# Reading an antibody interface with a DUF86 protein, one mutation at a time

The starting design was an antibody Fv modelled against a largely helical patch on a DUF86 domain-containing protein from Rhizobiaceae. All structures and binding outcomes here were computed; none was measured.

Target: MTADRLAGYIAQMNEAALKASDFLSGMGYDAFAADERTQMAVGMTLVLIGDAAARIMQHYPDFPVEHPEIPWNKIKGMRNVVVHDYYELDLPVVFETVQKALPDLVIQLDALRHWRPQGE

Starting design: VH: QLQLQESGPGLVKPSETLTLTCTVSGGSVNTVGQWWVWIRQPPGKGLEWIGHIGSVEFPVYNPSLKSRVTVSVDTSKNQFSLKLNSVAATDTALYYCARLIVDFDIAAFDIWGQGTLVTVSS VL: QSALTQPASVSGSPGQSITISCTGTSSDVMNERYISWYQQHPGKAPELMIYKASERPSGVSDRFSGSKSGNTASLTISGLQAEDEADYYCSSKLKNSPLVFGGGTKLTVL

Numbering runs sequentially along each chain. Antibody residues are marked VH or VL, and unmarked residues belong to the target.

CDR-H1 and CDR-H2 gathered around the target's Glu96, which took hydrogen bonds from VH Gly33, Trp35 and Ser55. From CDR-H3, VH Phe104 reached into a mostly nonpolar patch including Leu46, Met78 and Val94. The light chain lay along the stretch from Asn80 to Asp90, where VL Lys93 formed a salt bridge.

## The heavy chain beside Glu96 and Val93

The first mutant, VH S55R, replaced a CDR-H2 serine that hydrogen-bonded to Glu96 through both backbone and side chain. It was flagged as probably far looser than the start, which remained the reference, the design to beat. Arginine might seem a natural partner for glutamate, but the mutant could not be placed reliably on the target. Plausibly, the long side chain did not fit where a small hydroxyl had.

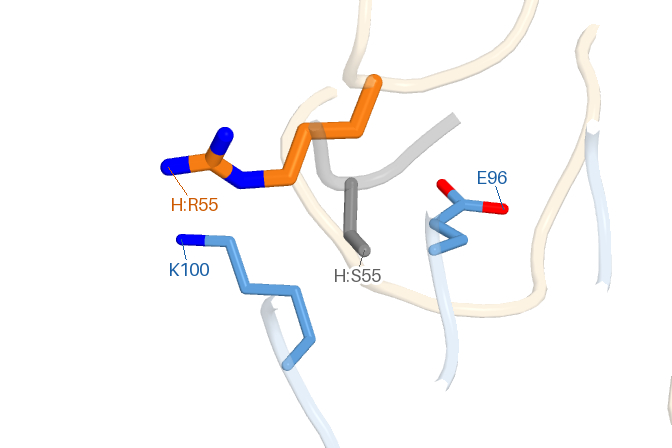
VH S55R near Glu96 and Lys100, with the old side chain in gray, the new one in orange and target residues in blue. The close-ups each come from a single predicted structure, whose polar contacts are dashed; a bond that most other predictions lack is treated as absent in the text.

In CDR-H3, VH V102L lengthened a valine that only grazed Val93. As a result, predicted affinity increased, and this mutant became the reference. Leucine settled against Val93, suggesting that its extra reach closed a nonpolar gap. The whole pose also shifted, with VH Phe104 meeting Leu89 and VH Asp105 losing its hydrogen bond to Asn80, so the gain may not have been purely local.

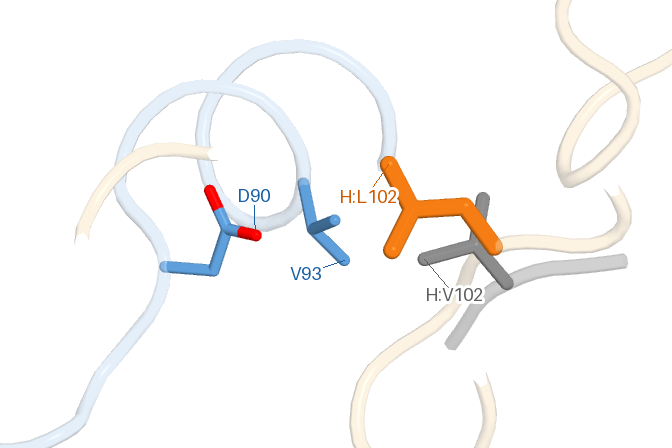
VH V102L with target residues Asp90 and Val93.

## The light chain along Asn80 to Glu88

VL R33Y changed a CDR-L1 arginine that now rested on Val81 and formed a salt bridge with Asp85. With tyrosine in place, the binder roughly matched the reference in the predictions, and arginine stayed. The ring lay against Asn80 and the pose moved again. Apparently the salt bridge was either worth little or offset by the rearrangement.

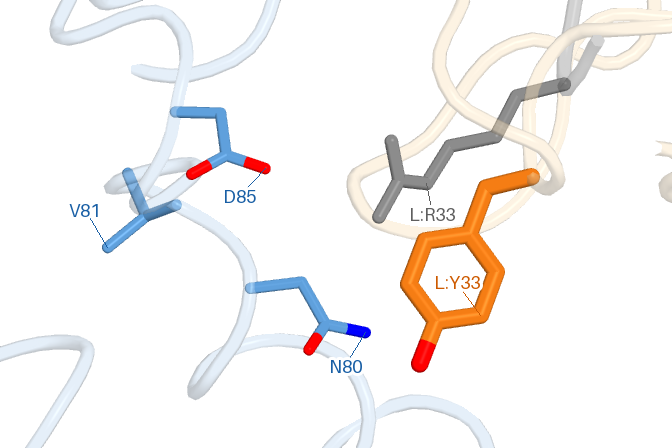
VL R33Y with target residues Asn80, Val81 and Asp85.

VL K95L removed a CDR-L3 lysine that hydrogen-bonded to the backbone of Tyr87. In a word, the predicted effect was neutral, and the mutation was left behind. Leucine leaned on Glu88, while neighboring VL Asn96 lost its hold on Leu91. VL Asp28 also ceased to sit near the like-charged Glu88, so small gains and losses may have cancelled.

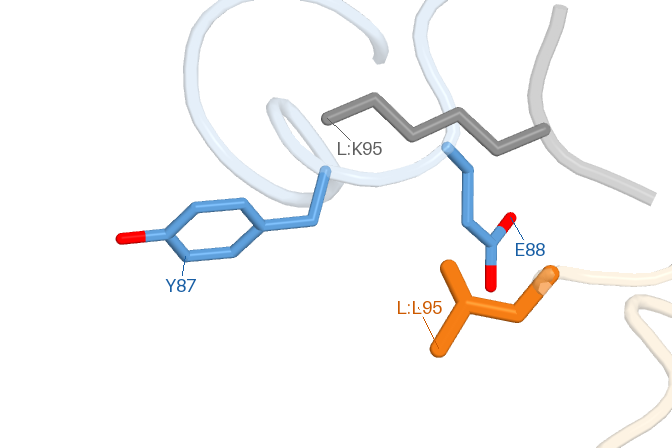
VL K95L near Tyr87 and Glu88, with the old binder overlaid on the new pose.

## The Pro92 patch and the light-chain loops

Back in CDR-H2, VH F58I exchanged an aromatic ring lying against Tyr29, Pro92 and Phe95 for a smaller, branched side chain. Due to this mutation, the modelled interaction was reinforced, and it joined VH V102L in the reference. Isoleucine touched the same residues, while VH Asp105 regained its hydrogen bond to Asn80 and VL Arg33 moved from Val81 to Asn80. A more compact group may have let the Fv seat better without giving up nonpolar contact.

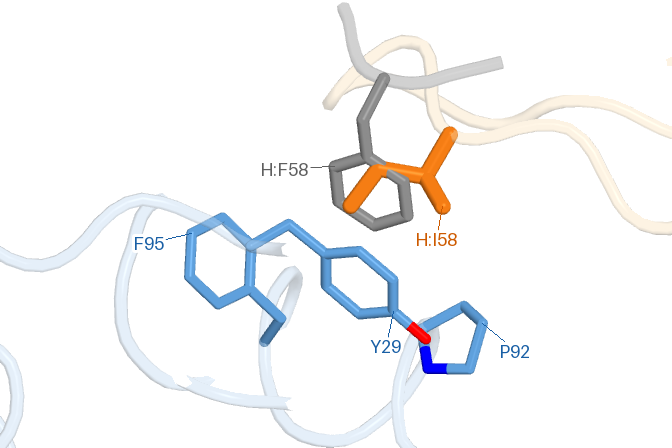
VH F58I with target residues Tyr29, Pro92 and Phe95.

VL K95E reversed the charge of the CDR-L3 lysine, which by now lay against Glu88. It came out as probably indistinguishable from the reference and was not kept. The glutamate rested on Tyr86 instead. Since lysine, leucine and glutamate all fared similarly, charge here seemed to matter little, despite the acidic target loop nearby.

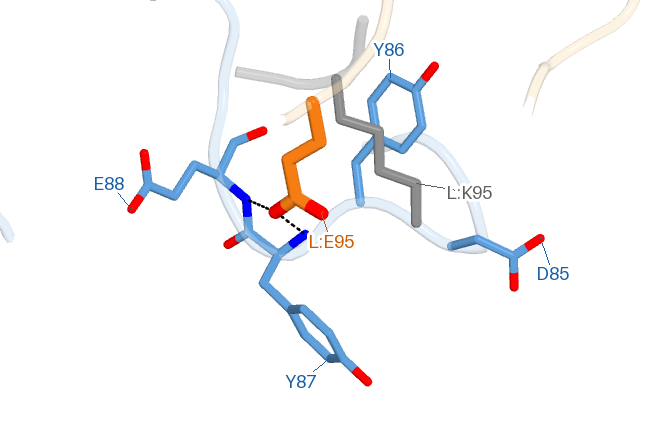
VL K95E beside the target stretch from Asp85 to Glu88.

VH I58V trimmed one carbon from the isoleucine contacting Tyr29, Pro92 and Phe95. Computed affinity held, and the reference kept isoleucine. Valine reached the same partners, although the VH Asp105 bond to Asn80 disappeared again. This suggests that the patch suited compact, branched side chains, and that the Asn80 bond alone did not explain isoleucine's advantage over phenylalanine.

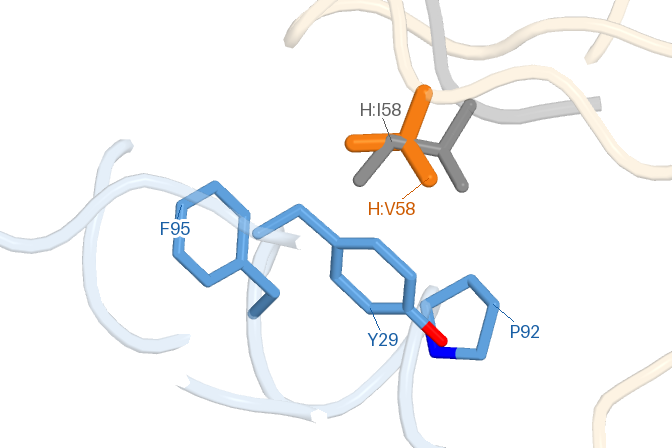
VH I58V with target residues Tyr29, Pro92 and Phe95.

VL R33K shortened the arginine lying against Asn80 while preserving its charge. With lysine in place, the binder was predicted to perform about as well as the reference, which stayed unchanged. Lysine scarcely reached Asn80, while VH Phe104 picked up Gly77 and VL Lys95 picked up Tyr86. As with tyrosine, the arginine's particular contacts looked replaceable.

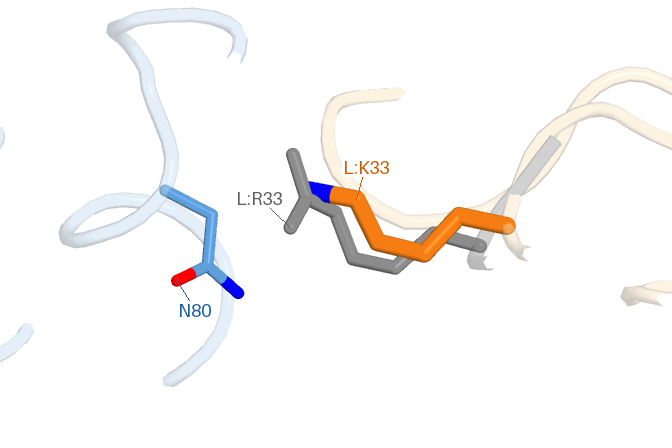
VL R33K with target residue Asn80.

## Around the Glu96 helix and out to CDR-L3

VH G54L added a side chain to a CDR-H2 glycine that made only glancing contact with Glu96. The short verdict on predicted binding was far worse, so glycine stayed. Leucine did touch Pro92 and Glu96, but packing was lost between VH Trp35 and Glu96, VH Val56 and Phe95, and VH Val60 and Pro92. The added bulk probably wedged its neighbors away, or the loop needed glycine's backbone freedom. New contacts can cost more than they bring.

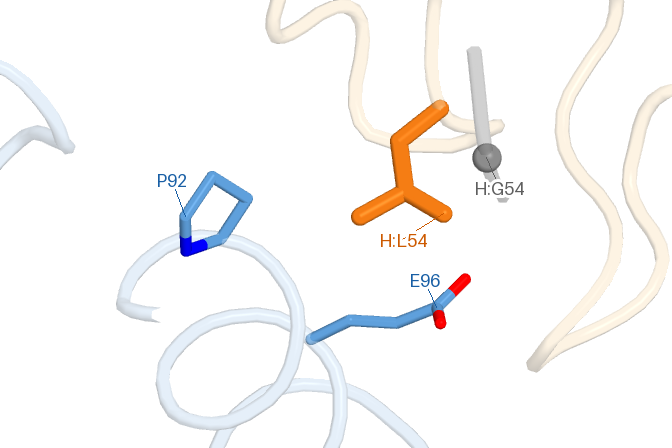
VH G54L with target residues Pro92 and Glu96.

In CDR-L3, VL N96Y put a large ring in place of an asparagine that just brushed Glu88. The modelled interaction was essentially undisturbed, and the mutation was set aside. Tyrosine found no lasting partner on the target, which probably explains why its size made so little difference.

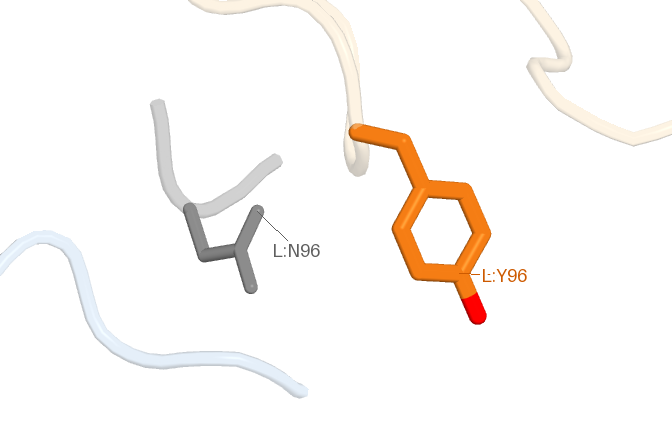
VL N96Y, with the old binder overlaid on the new pose and no target residue near enough to draw.

VH G33Y introduced the same ring in CDR-H1, at a glycine whose backbone hydrogen-bonded to Glu96. This mutant was flagged as probably tighter and became the reference, carrying VH V102L/F58I with it. Tyrosine preserved the backbone bond and added a hydrogen bond to Thr97. Unlike VH Gly54, this glycine apparently had room beside it for a side chain to reach a new partner.

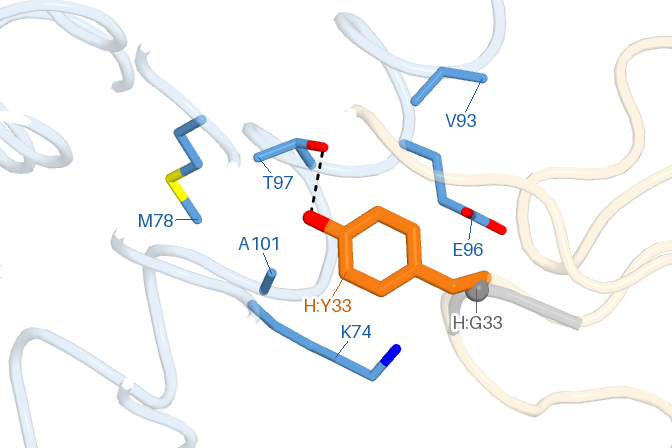
VH G33Y with target residues including Val93, Glu96 and Thr97.

## CDR-H3 and the surrounding contacts

VH F104H placed a smaller, more polar ring at the phenylalanine nestled among Leu46, Gly77, Met78, Val81, Val93, Val94 and Thr97. Expected affinity held about level, and phenylalanine was retained. Histidine lost contact with Leu46 and Val81 but kept the backbone bond to Asn80 and hydrogen-bonded to Thr97. That polar contact may have paid for the lost packing.

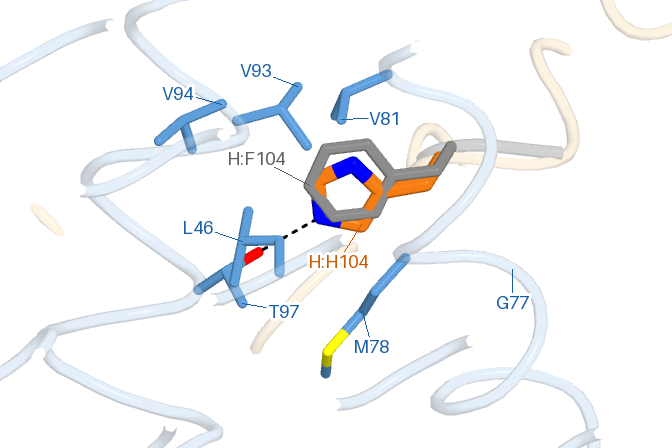
VH F104H among target residues including Leu46, Met78, Val81 and Thr97.

VH V56Y enlarged a CDR-H2 valine that sat against Phe95, Glu96 and Lys100. With tyrosine in place, the binder underperformed the reference in the predictions, so valine stayed. The ring still touched Phe95 and Lys100 but traded Glu96 for Gln99. It was probably too long to tuck in beside Glu96 as valine had.

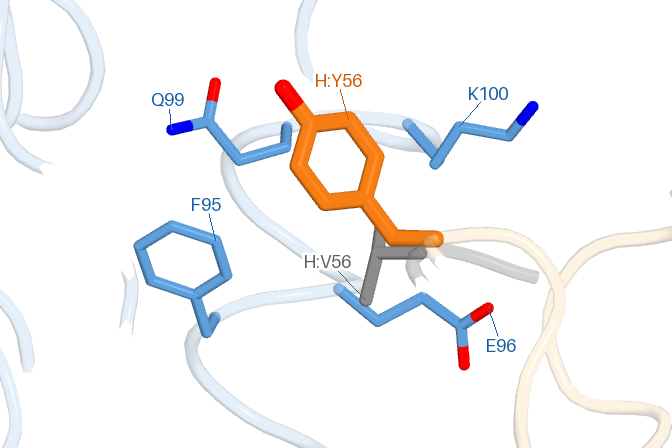
VH V56Y with target residues Phe95, Glu96, Gln99 and Lys100.

VH D105N removed the charge from the CDR-H3 aspartate that hydrogen-bonded to Asn80. Summed up in a word, the prediction was neutral, and aspartate was kept. Asparagine turned to Gly77, touching it and bonding to its backbone, while VH Asp103 lost a salt bridge with Lys74. One set of polar contacts seemed about as serviceable as the other.

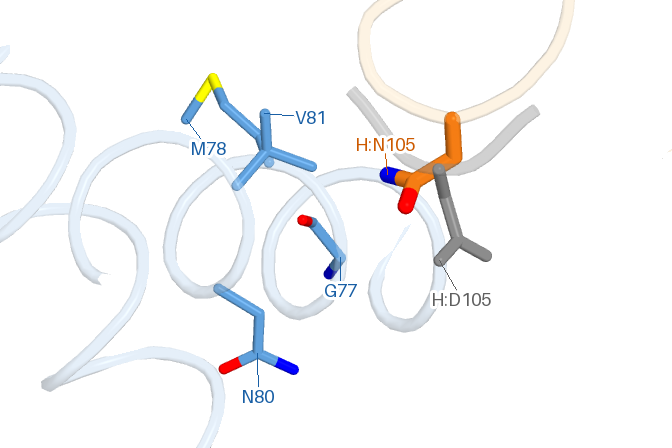
VH D105N with target residues Gly77, Met78, Asn80 and Val81.

VL N31S shortened a CDR-L1 asparagine that only skimmed Val83. The mutation left computed binding much as it was and was not carried forward. Serine met Asp85 and hydrogen-bonded to it, and nearby VL residues gained contacts with Val83 and Tyr86, while VH Ile58 lost Pro92. The contacts alone did not explain why these gains brought no benefit.

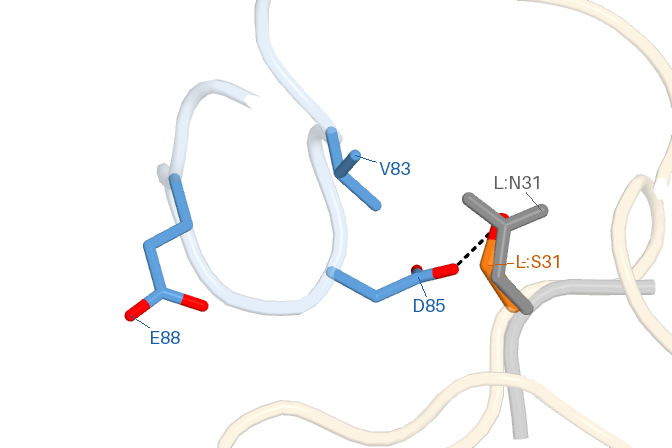
VL N31S with target residues Val83, Asp85 and Glu88.

## The interface as a whole

The best design in the series carried VH G33Y/F58I/V102L and an unchanged light chain. It ranked far above the start in predicted binding, and its interface was modelled with confidence.

Final design: VH: QLQLQESGPGLVKPSETLTLTCTVSGGSVNTVYQWWVWIRQPPGKGLEWIGHIGSVEIPVYNPSLKSRVTVSVDTSKNQFSLKLNSVAATDTALYYCARLILDFDIAAFDIWGQGTLVTVSS VL: QSALTQPASVSGSPGQSITISCTGTSSDVMNERYISWYQQHPGKAPELMIYKASERPSGVSDRFSGSKSGNTASLTISGLQAEDEADYYCSSKLKNSPLVFGGGTKLTVL

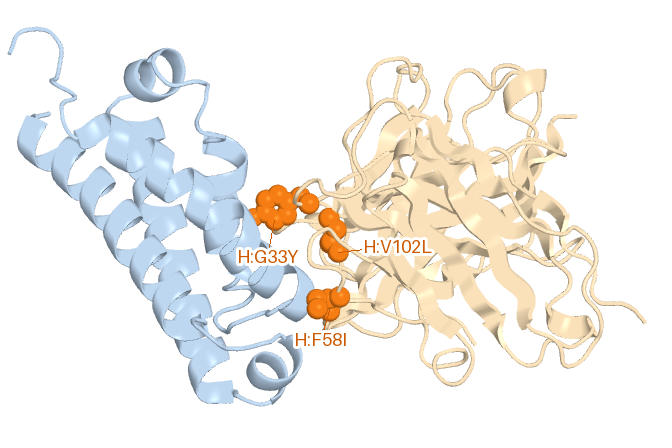
The final complex, with the target in pale blue, the binder in pale orange and side chains that differ from the start as orange spheres.

The predictions favored a close heavy-chain fit along the target helix from Pro92 to Lys100. Around Glu96, that meant small residues: glycine at VH 54, a hydrogen-bonding serine at VH 55 and valine at VH 56, with VH Trp35 packed alongside. Extra size paid off with tyrosine at VH 33, reaching Thr97, and leucine at VH 102, reaching Val93. Against Tyr29 and Pro92, VH 58 did best with a compact, branched side chain, either isoleucine or valine.

A ring at VH 104 covered the patch around Met78, with phenylalanine and histidine serving about equally. Salt bridges from VH Asp103 to Lys74 and VL Lys93 to Asp90 completed the interface, though neither was tested directly. VH 105 and VL 31, 33, 95 and 96 tolerated the substitutions tried without rewarding them. What the predictions argued against was added bulk at VH 54 to 56, where CDR-H2 already lay close against Glu96.